The target is an ATPase from Microbacteriaceae.

Target sequence: MLEDLVVTSTVEIDASAERVWAVVTDPEAAREYLFGTNLDADWTVGGALRWSGEWQGRPYEDHGTVLEIDPPRRLVHTHFSPRRTSGLEPDDHHTLTWTLEGSSDGPTTLSLSQDNNATPESAAHAKGVWDSLVAKVKEIAERA

Starting minibinder: SIKEKIKLSKSPKGIYDFVLEENGGKLSEEEKEEVADGLARLYMILMVMELPDITEEEVKEDFRENYPPKAAKLLTEMAEIIFELKREEKEKRR

Modelled complex:
Amino acid sequence: MLEDLVVTSTVEIDASAERVWAVVTDPEAAREYLFGTNLDADWTVGGALRWSGEWQGRPYEDHGTVLEIDPPRRLVHTHFSPRRTSGLEPDDHHTLTWTLEGSSDGPTTLSLSQDNNATPESAAHAKGVWDSLVAKVKEIAERA
Amino acid sequence: SIKEKIKLSKSPKGIYDFVLEENGGKLSEEEKEEVADGLARLYMILMVMELPDITEEEVKEDFRENYPPKAAKLLTEMAEIIFELKREEKEKRR
Repeated sequence: MLEDLVVTSTVEIDASAERVWAVVTDPEAAREYLFGTNLDADWTVGGALRWSGEWQGRPYEDHGTVLEIDPPRRLVHTHFSPRRTSGLEPDDHHTLTWTLEGSSDGPTTLSLSQDNNATPESAAHAKGVWDSLVAKVKEIAERA
Repeated sequence: SIKEKIKLSKSPKGIYDFVLEENGGKLSEEEKEEVADGLARLYMILMVMELPDITEEEVKEDFRENYPPKAAKLLTEMAEIIFELKREEKEKRR
């Protein structure tokens, strides 16, 4: 029996936690750090998250729910893909945890974790995507 | 070899580093960013959003249509590696 695998992507950002938080929760910034995917979010406990977009005319939409939110330090939410091909059960989901640590002047250490990765291969794929995502958040947050 | 590392990791960074090492000597920083963004978008679509039934040729056409020629060329090479790895995994399951 495979154990649940957790992956974590971490980056140090030369910006305050408040600035990094503003980027993470801004739908315009999210379109950039999600590489063209749109985010529509209700940033309250129990609020809905919706990721959507198109690729070559093919629409897609994933869903999630906010589990914890403590600005500017911590966000926990779920992510569910209805098209799932990853080997998880159809009603399973991932939980993603964002943490922002550092002084009010910066730098900020941003970490993003995802649980419930079915195999080492899918875990590696997820970590690769999340590494790219947090690098883009850093780029956006450090703009003058 | 770097190809062996890419096969083991199966990550965007491994594939990016391999292709850039063989081809990347004359890319501007902007061109490198375009390639990195294009690869990240492909992984987002394939691995996170899990869109089904995407073919290698559809990916290559998308890159040619949406990226400058230098970036599109490198992204096409990265796509070839990704789909070769996927085919090898499928063959092992026989």

All structures and changes in binding described here are computed, and none has been measured.

The first mutant carries L51E and, compared with the starting design as the reference, is predicted to bind more loosely. Binder L51 sits in a loop, against the target's Y60 and R83. Glutamate makes a salt bridge to R83 but lets go of Y60. The likely reading is that an exposed ion pair does not repay the lost contact with the ring.

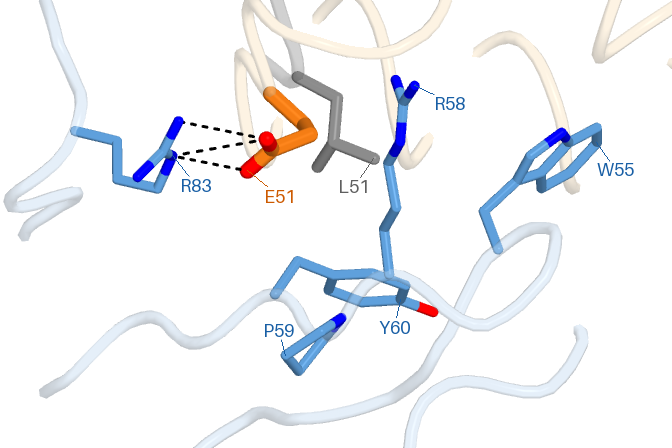
L51E near target Y60 and R83, with the old side chain gray, the new one orange and target residues blue. Only one of the repeated predictions is pictured each time, with dashes for its possible hydrogen bonds; some don't hold up in repeat predictions, and the text doesn't count them.

Applied together to the reference, D37L, M44Y, M49N and D62R strongly disfavor predicted binding. In binder helix 3, position 37 loses its salt bridge to target K136, and Y44 trades target L34 for F35 and W130 while keeping V129. Binder M49 lay against target T37, W51, Y60 and D62; asparagine here keeps only Y60. In helix 4, R62 gives up target W55 and the hydrogen bond to Q56. With so much changing, I cannot blame any one swap.

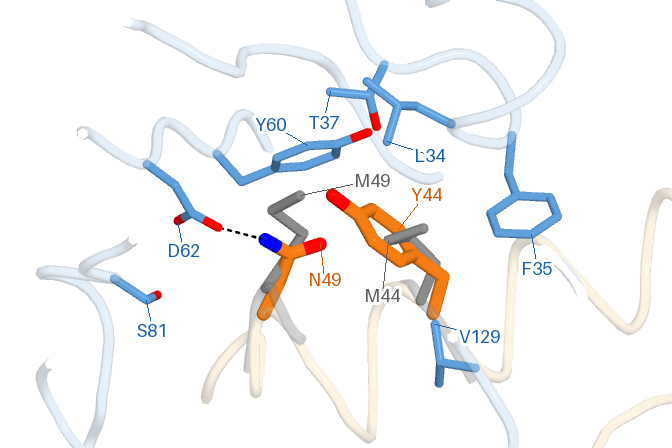
M49N and M44Y, with target L34, F35, T37, Y60, D62 and V129.

The mutant with Y43L, V48N, M49D and E50W shows a loss in predicted affinity. Binder L43 hardly reaches target V129, and N48 leaves V129 and W130 to hydrogen-bond with H79. The new W50 takes over the target patch that M49 occupied, while D49 moves to target R84. Tryptophan can evidently fill that site in the model, but the set is still worse, perhaps because it thins the nonpolar cover on V129.

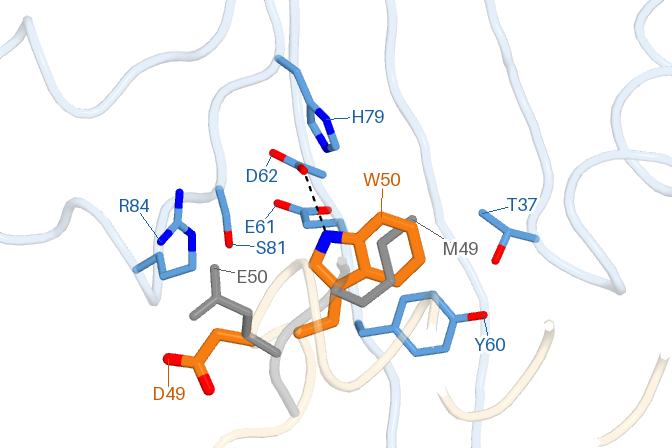
E50W and M49D, with target T37, Y60, D62, H79 and R84.

For M49K alone, the computed verdict is severely detrimental. Lysine stays on target Y60 and forms a salt bridge with target D62, but it loses T37, W51 and the backbone hydrogen bonds to S81 and R83. I suspect a positive charge is costly in this partly aromatic site close to target R83, even with an acid to pair with.

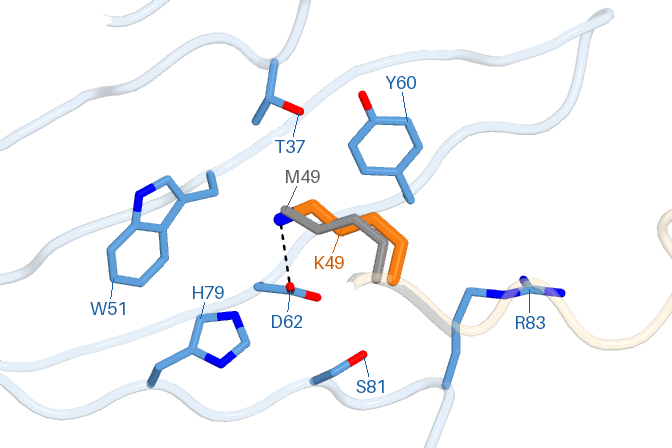
M49K, with target T37, W51, Y60, D62, S81 and R83.

M49N, applied by itself, yields a binder predicted to be about equivalent to the reference, which stays in place. Asparagine also loses target T37 and W51, yet it keeps Y60 and the backbone bond to S81, and it hydrogen-bonds to target D62. Methionine's reach therefore seems dispensable, which points to lysine's charge or the lost S81 bond as the trouble with M49K. The earlier loss with M49N probably came from its companion swaps or their combination.

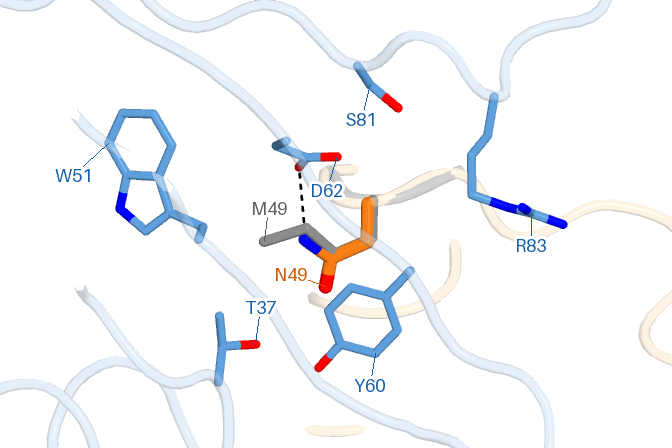
M49N, with target T37, W51, Y60, D62 and S81.

P12Y, compared with the reference, produces much looser predicted binding. Binder P12, in helix 2, rests on target G128, where the lack of a side chain lets the helices approach closely. Tyrosine keeps that contact and adds a hydrogen bond to target S132. Elsewhere, though, binder D37 loses its salt bridge to K136, and binder R41 its hydrogen bond to the F35 backbone. The bulky ring may be levering the binder out of position.

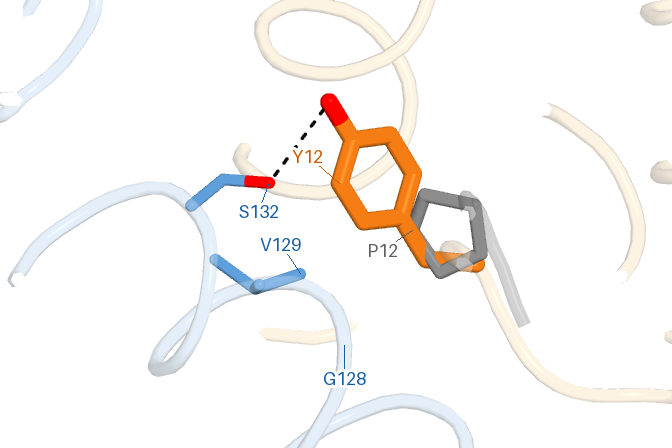
P12Y, with target G128, V129 and S132.

Applied to the reference, Y43K heavily disfavors binding in the prediction. The tyrosine ring in binder helix 3 lies on target V129, whereas lysine only grazes it. Binder M47 moves onto V129, and R41 again loses its bond to the target F35 backbone. Since leucine also made poor contact from position 43, a broad ring seems the better fit for this surface.

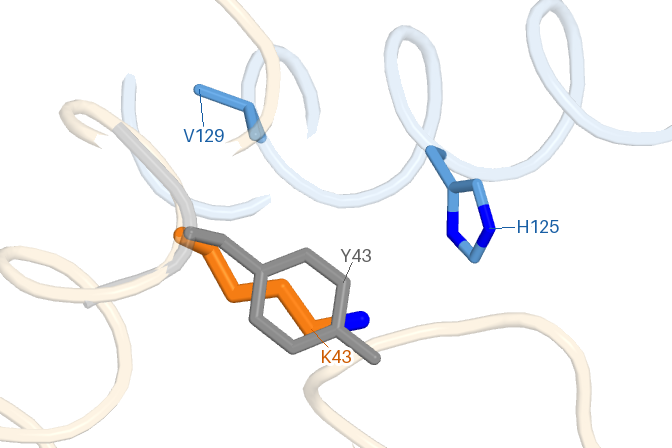
Y43K, with target H125 and V129.

Mutant A40V gives a predicted gain in affinity and becomes the reference. Alanine in binder helix 3 touched only target F35; valine spans F35 and S132. Its two extra methyl groups plausibly fill a small gap without needing a polar partner. The neighbors adjust too: binder Y43 gains a hydrogen bond to target H125, V48 shifts from W130 to H125, and I54 reaches R58, while M44 leaves L34 and I45 leaves Y60.

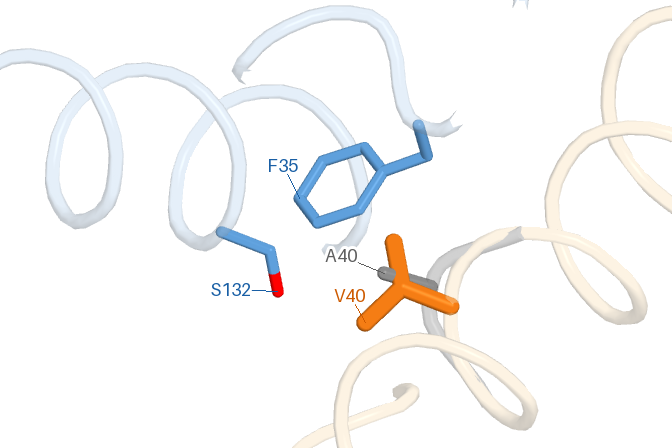
A40V, with target F35 and S132.

For P12T, E33M, R41K and E50A together, the predicted verdict is highly detrimental. The model cannot place this mutant reliably, so only the old contacts can be read. Binder P12 sat on target G128, E33 paired with K136 despite the nearby like charge of E139, and E50 had no lasting partner. Binder R41 lay against target F35 and W55 and hydrogen-bonded to the backbones of F35 and E54. Lysine would struggle to copy that bridging, but it is only one suspect.

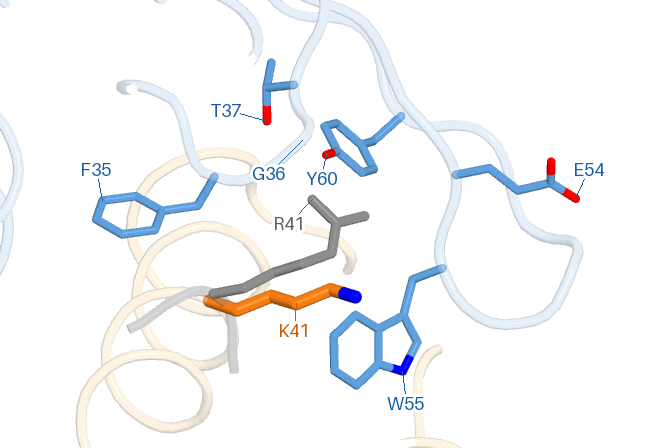
R41K, with target F35, E54 and W55.

E33D, P52Y, D53Q and I54Y, applied to the reference, yield a far looser predicted binder, again with no trustworthy placement. Besides shortening the acid that paired with target K136, they rebuild the binder loop after helix 3. There, P52 brushed target R58, D53 made a backbone hydrogen bond to it, and I54 lay on W55 and R58. Losing the proline and adding two large rings could reshape the loop, though that is conjecture.

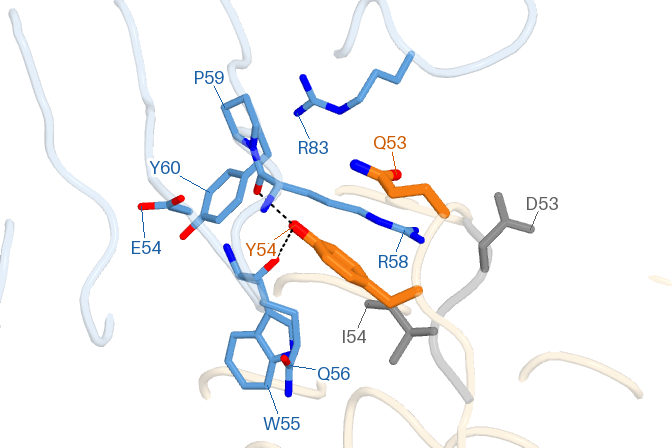
I54Y and D53Q, with target W55, R58 and Y60.

R41E, E50D, D53T and I54T, compared with the reference, produce much weaker predicted binding. Binder E41 still touches target W55 but loses both hydrogen bonds to the target backbone, as expected when a donor gives way to an acceptor. In the binder loop, T53 and T54 release target R58, and T54 no longer covers W55. New hydrogen bonds from D50 to target T85 and from T54 to Q56 apparently do not compensate, though the four effects cannot be separated.

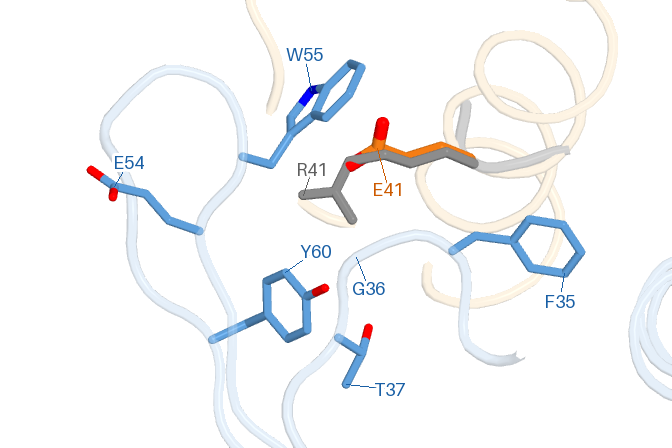
R41E, with target F35, E54 and W55.

Applied to the reference, L51M sharply disfavors predicted binding. Methionine keeps leucine's contact with target Y60 and adds R58, so the local contacts do not explain the result. Farther off, binder D37 loses target F35 and K136, and binder R41 loses its bond to the E54 backbone. That suggests a shift in how the whole binder sits.

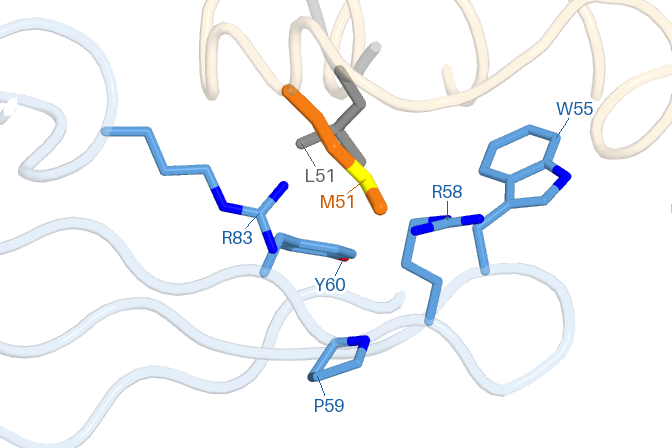
L51M, with target R58 and Y60.

Mutant L51K shows essentially no change in predicted affinity and is not carried forward. Lysine stays against target Y60, while its amine forms a salt bridge with target D62 and hydrogen bonds to S81 and the E61 backbone. The cost of stripping water from that charge may cancel the gains. Across the swaps at binder position 51, touching Y60 looks useful, but methionine shows it is not sufficient.

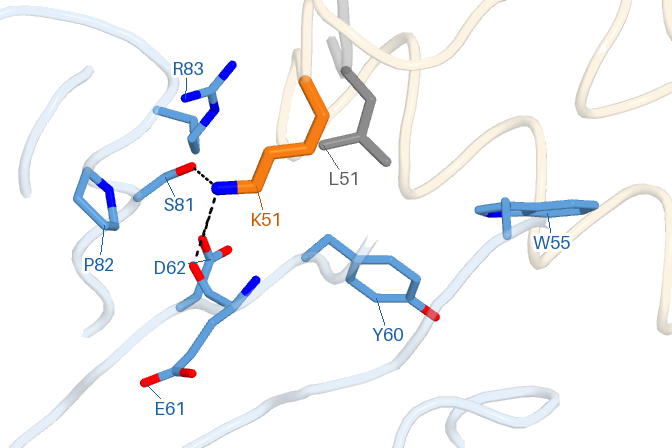
L51K, with target Y60, E61, D62 and S81.

For E58Y, the computed verdict is inconsequential, and the reference stands. Binder E58, in helix 4, forms a salt bridge with target R58. Tyrosine drops it but keeps the backbone hydrogen bond to target Q56, which needs no particular side chain. The ion pair seems to contribute little, or to be replaceable.

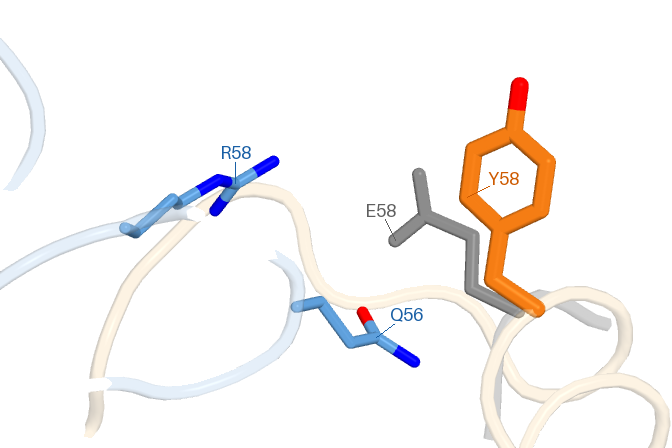
E58Y, with target Q56 and R58.

I2V, S9R, I45L and D62H, applied together, yield a tighter predicted binder, and all four pass into the new reference. Binder positions 2 and 9, in helix 1, make no persistent target contact before or after. Binder L45 keeps target W55 and adds Y60. Binder H62 lies against W55 and hydrogen-bonds to Q56, which the aspartate merely touched, and binder E58 gains a hydrogen bond to W55. Better enclosure of that tryptophan is an attractive explanation, but no mutant isolates it.

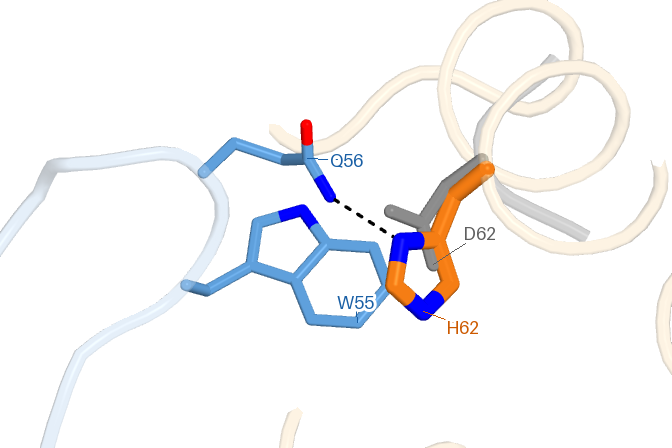
D62H, with target W55 and Q56.

K10H, R41D, V48R and E58Y, compared with this reference, produce far looser predicted binding, and the model finds no convincing way to seat the mutant. Binder K10 had only skimmed target A124 and H125, and E58Y was tolerated earlier, although E58 has since gained its bond to W55. The other swaps look riskier. R41D removes the binder's donor to the target F35 and E54 backbones, and V48R puts a long, charged side chain where valine fitted against target H125 and V129.

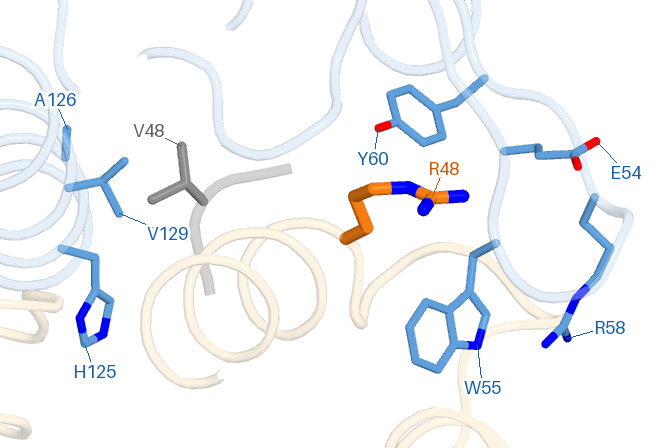
V48R, laid onto the earlier design's pose, with target H125, A126 and V129.

The best design overall carries I2V, S9R, A40V, I45L and D62H. It is predicted to bind better than the start, with a confidently modelled interface.

Final sequence: SVKEKIKLRKSPKGIYDFVLEENGGKLSEEEKEEVADGLVRLYMLLMVMELPDITEEEVKEHFRENYPPKAAKLLTEMAEIIFELKREEKEKRR

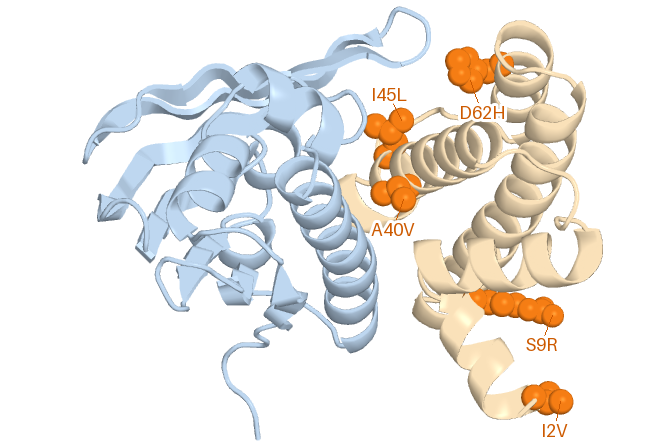
The final complex, with the target pale blue, the binder pale orange and side chains that differ from the start as orange spheres.

The predictions favor a binder whose helix 3 lays mostly nonpolar side chains across target F35, H125 and V129. That means valine over alanine at binder position 40, the one gain traced to a single swap, a tyrosine ring at 43, and hydrophobic residues at 44, 47 and 48. Around target W55 and Y60, the favored design has aliphatic side chains at 45, 51 and 54, with histidine at 62 also reaching Q56. Binder R41 bonding to the target backbone and D37 pairing with K136 appear worth keeping, since several weaker mutants lose one or both, although neither residue was swapped alone.

There is predicted room for asparagine at binder position 49, lysine at 51 and tyrosine at 58. The predictions disfavor a bulky ring in place of P12, lysine at 43 or 49, and glutamate or methionine at 51. None of the single swaps that makes a new salt bridge improves predicted binding, so on this target close packing with the existing hydrogen bonds intact looks more promising than added charge.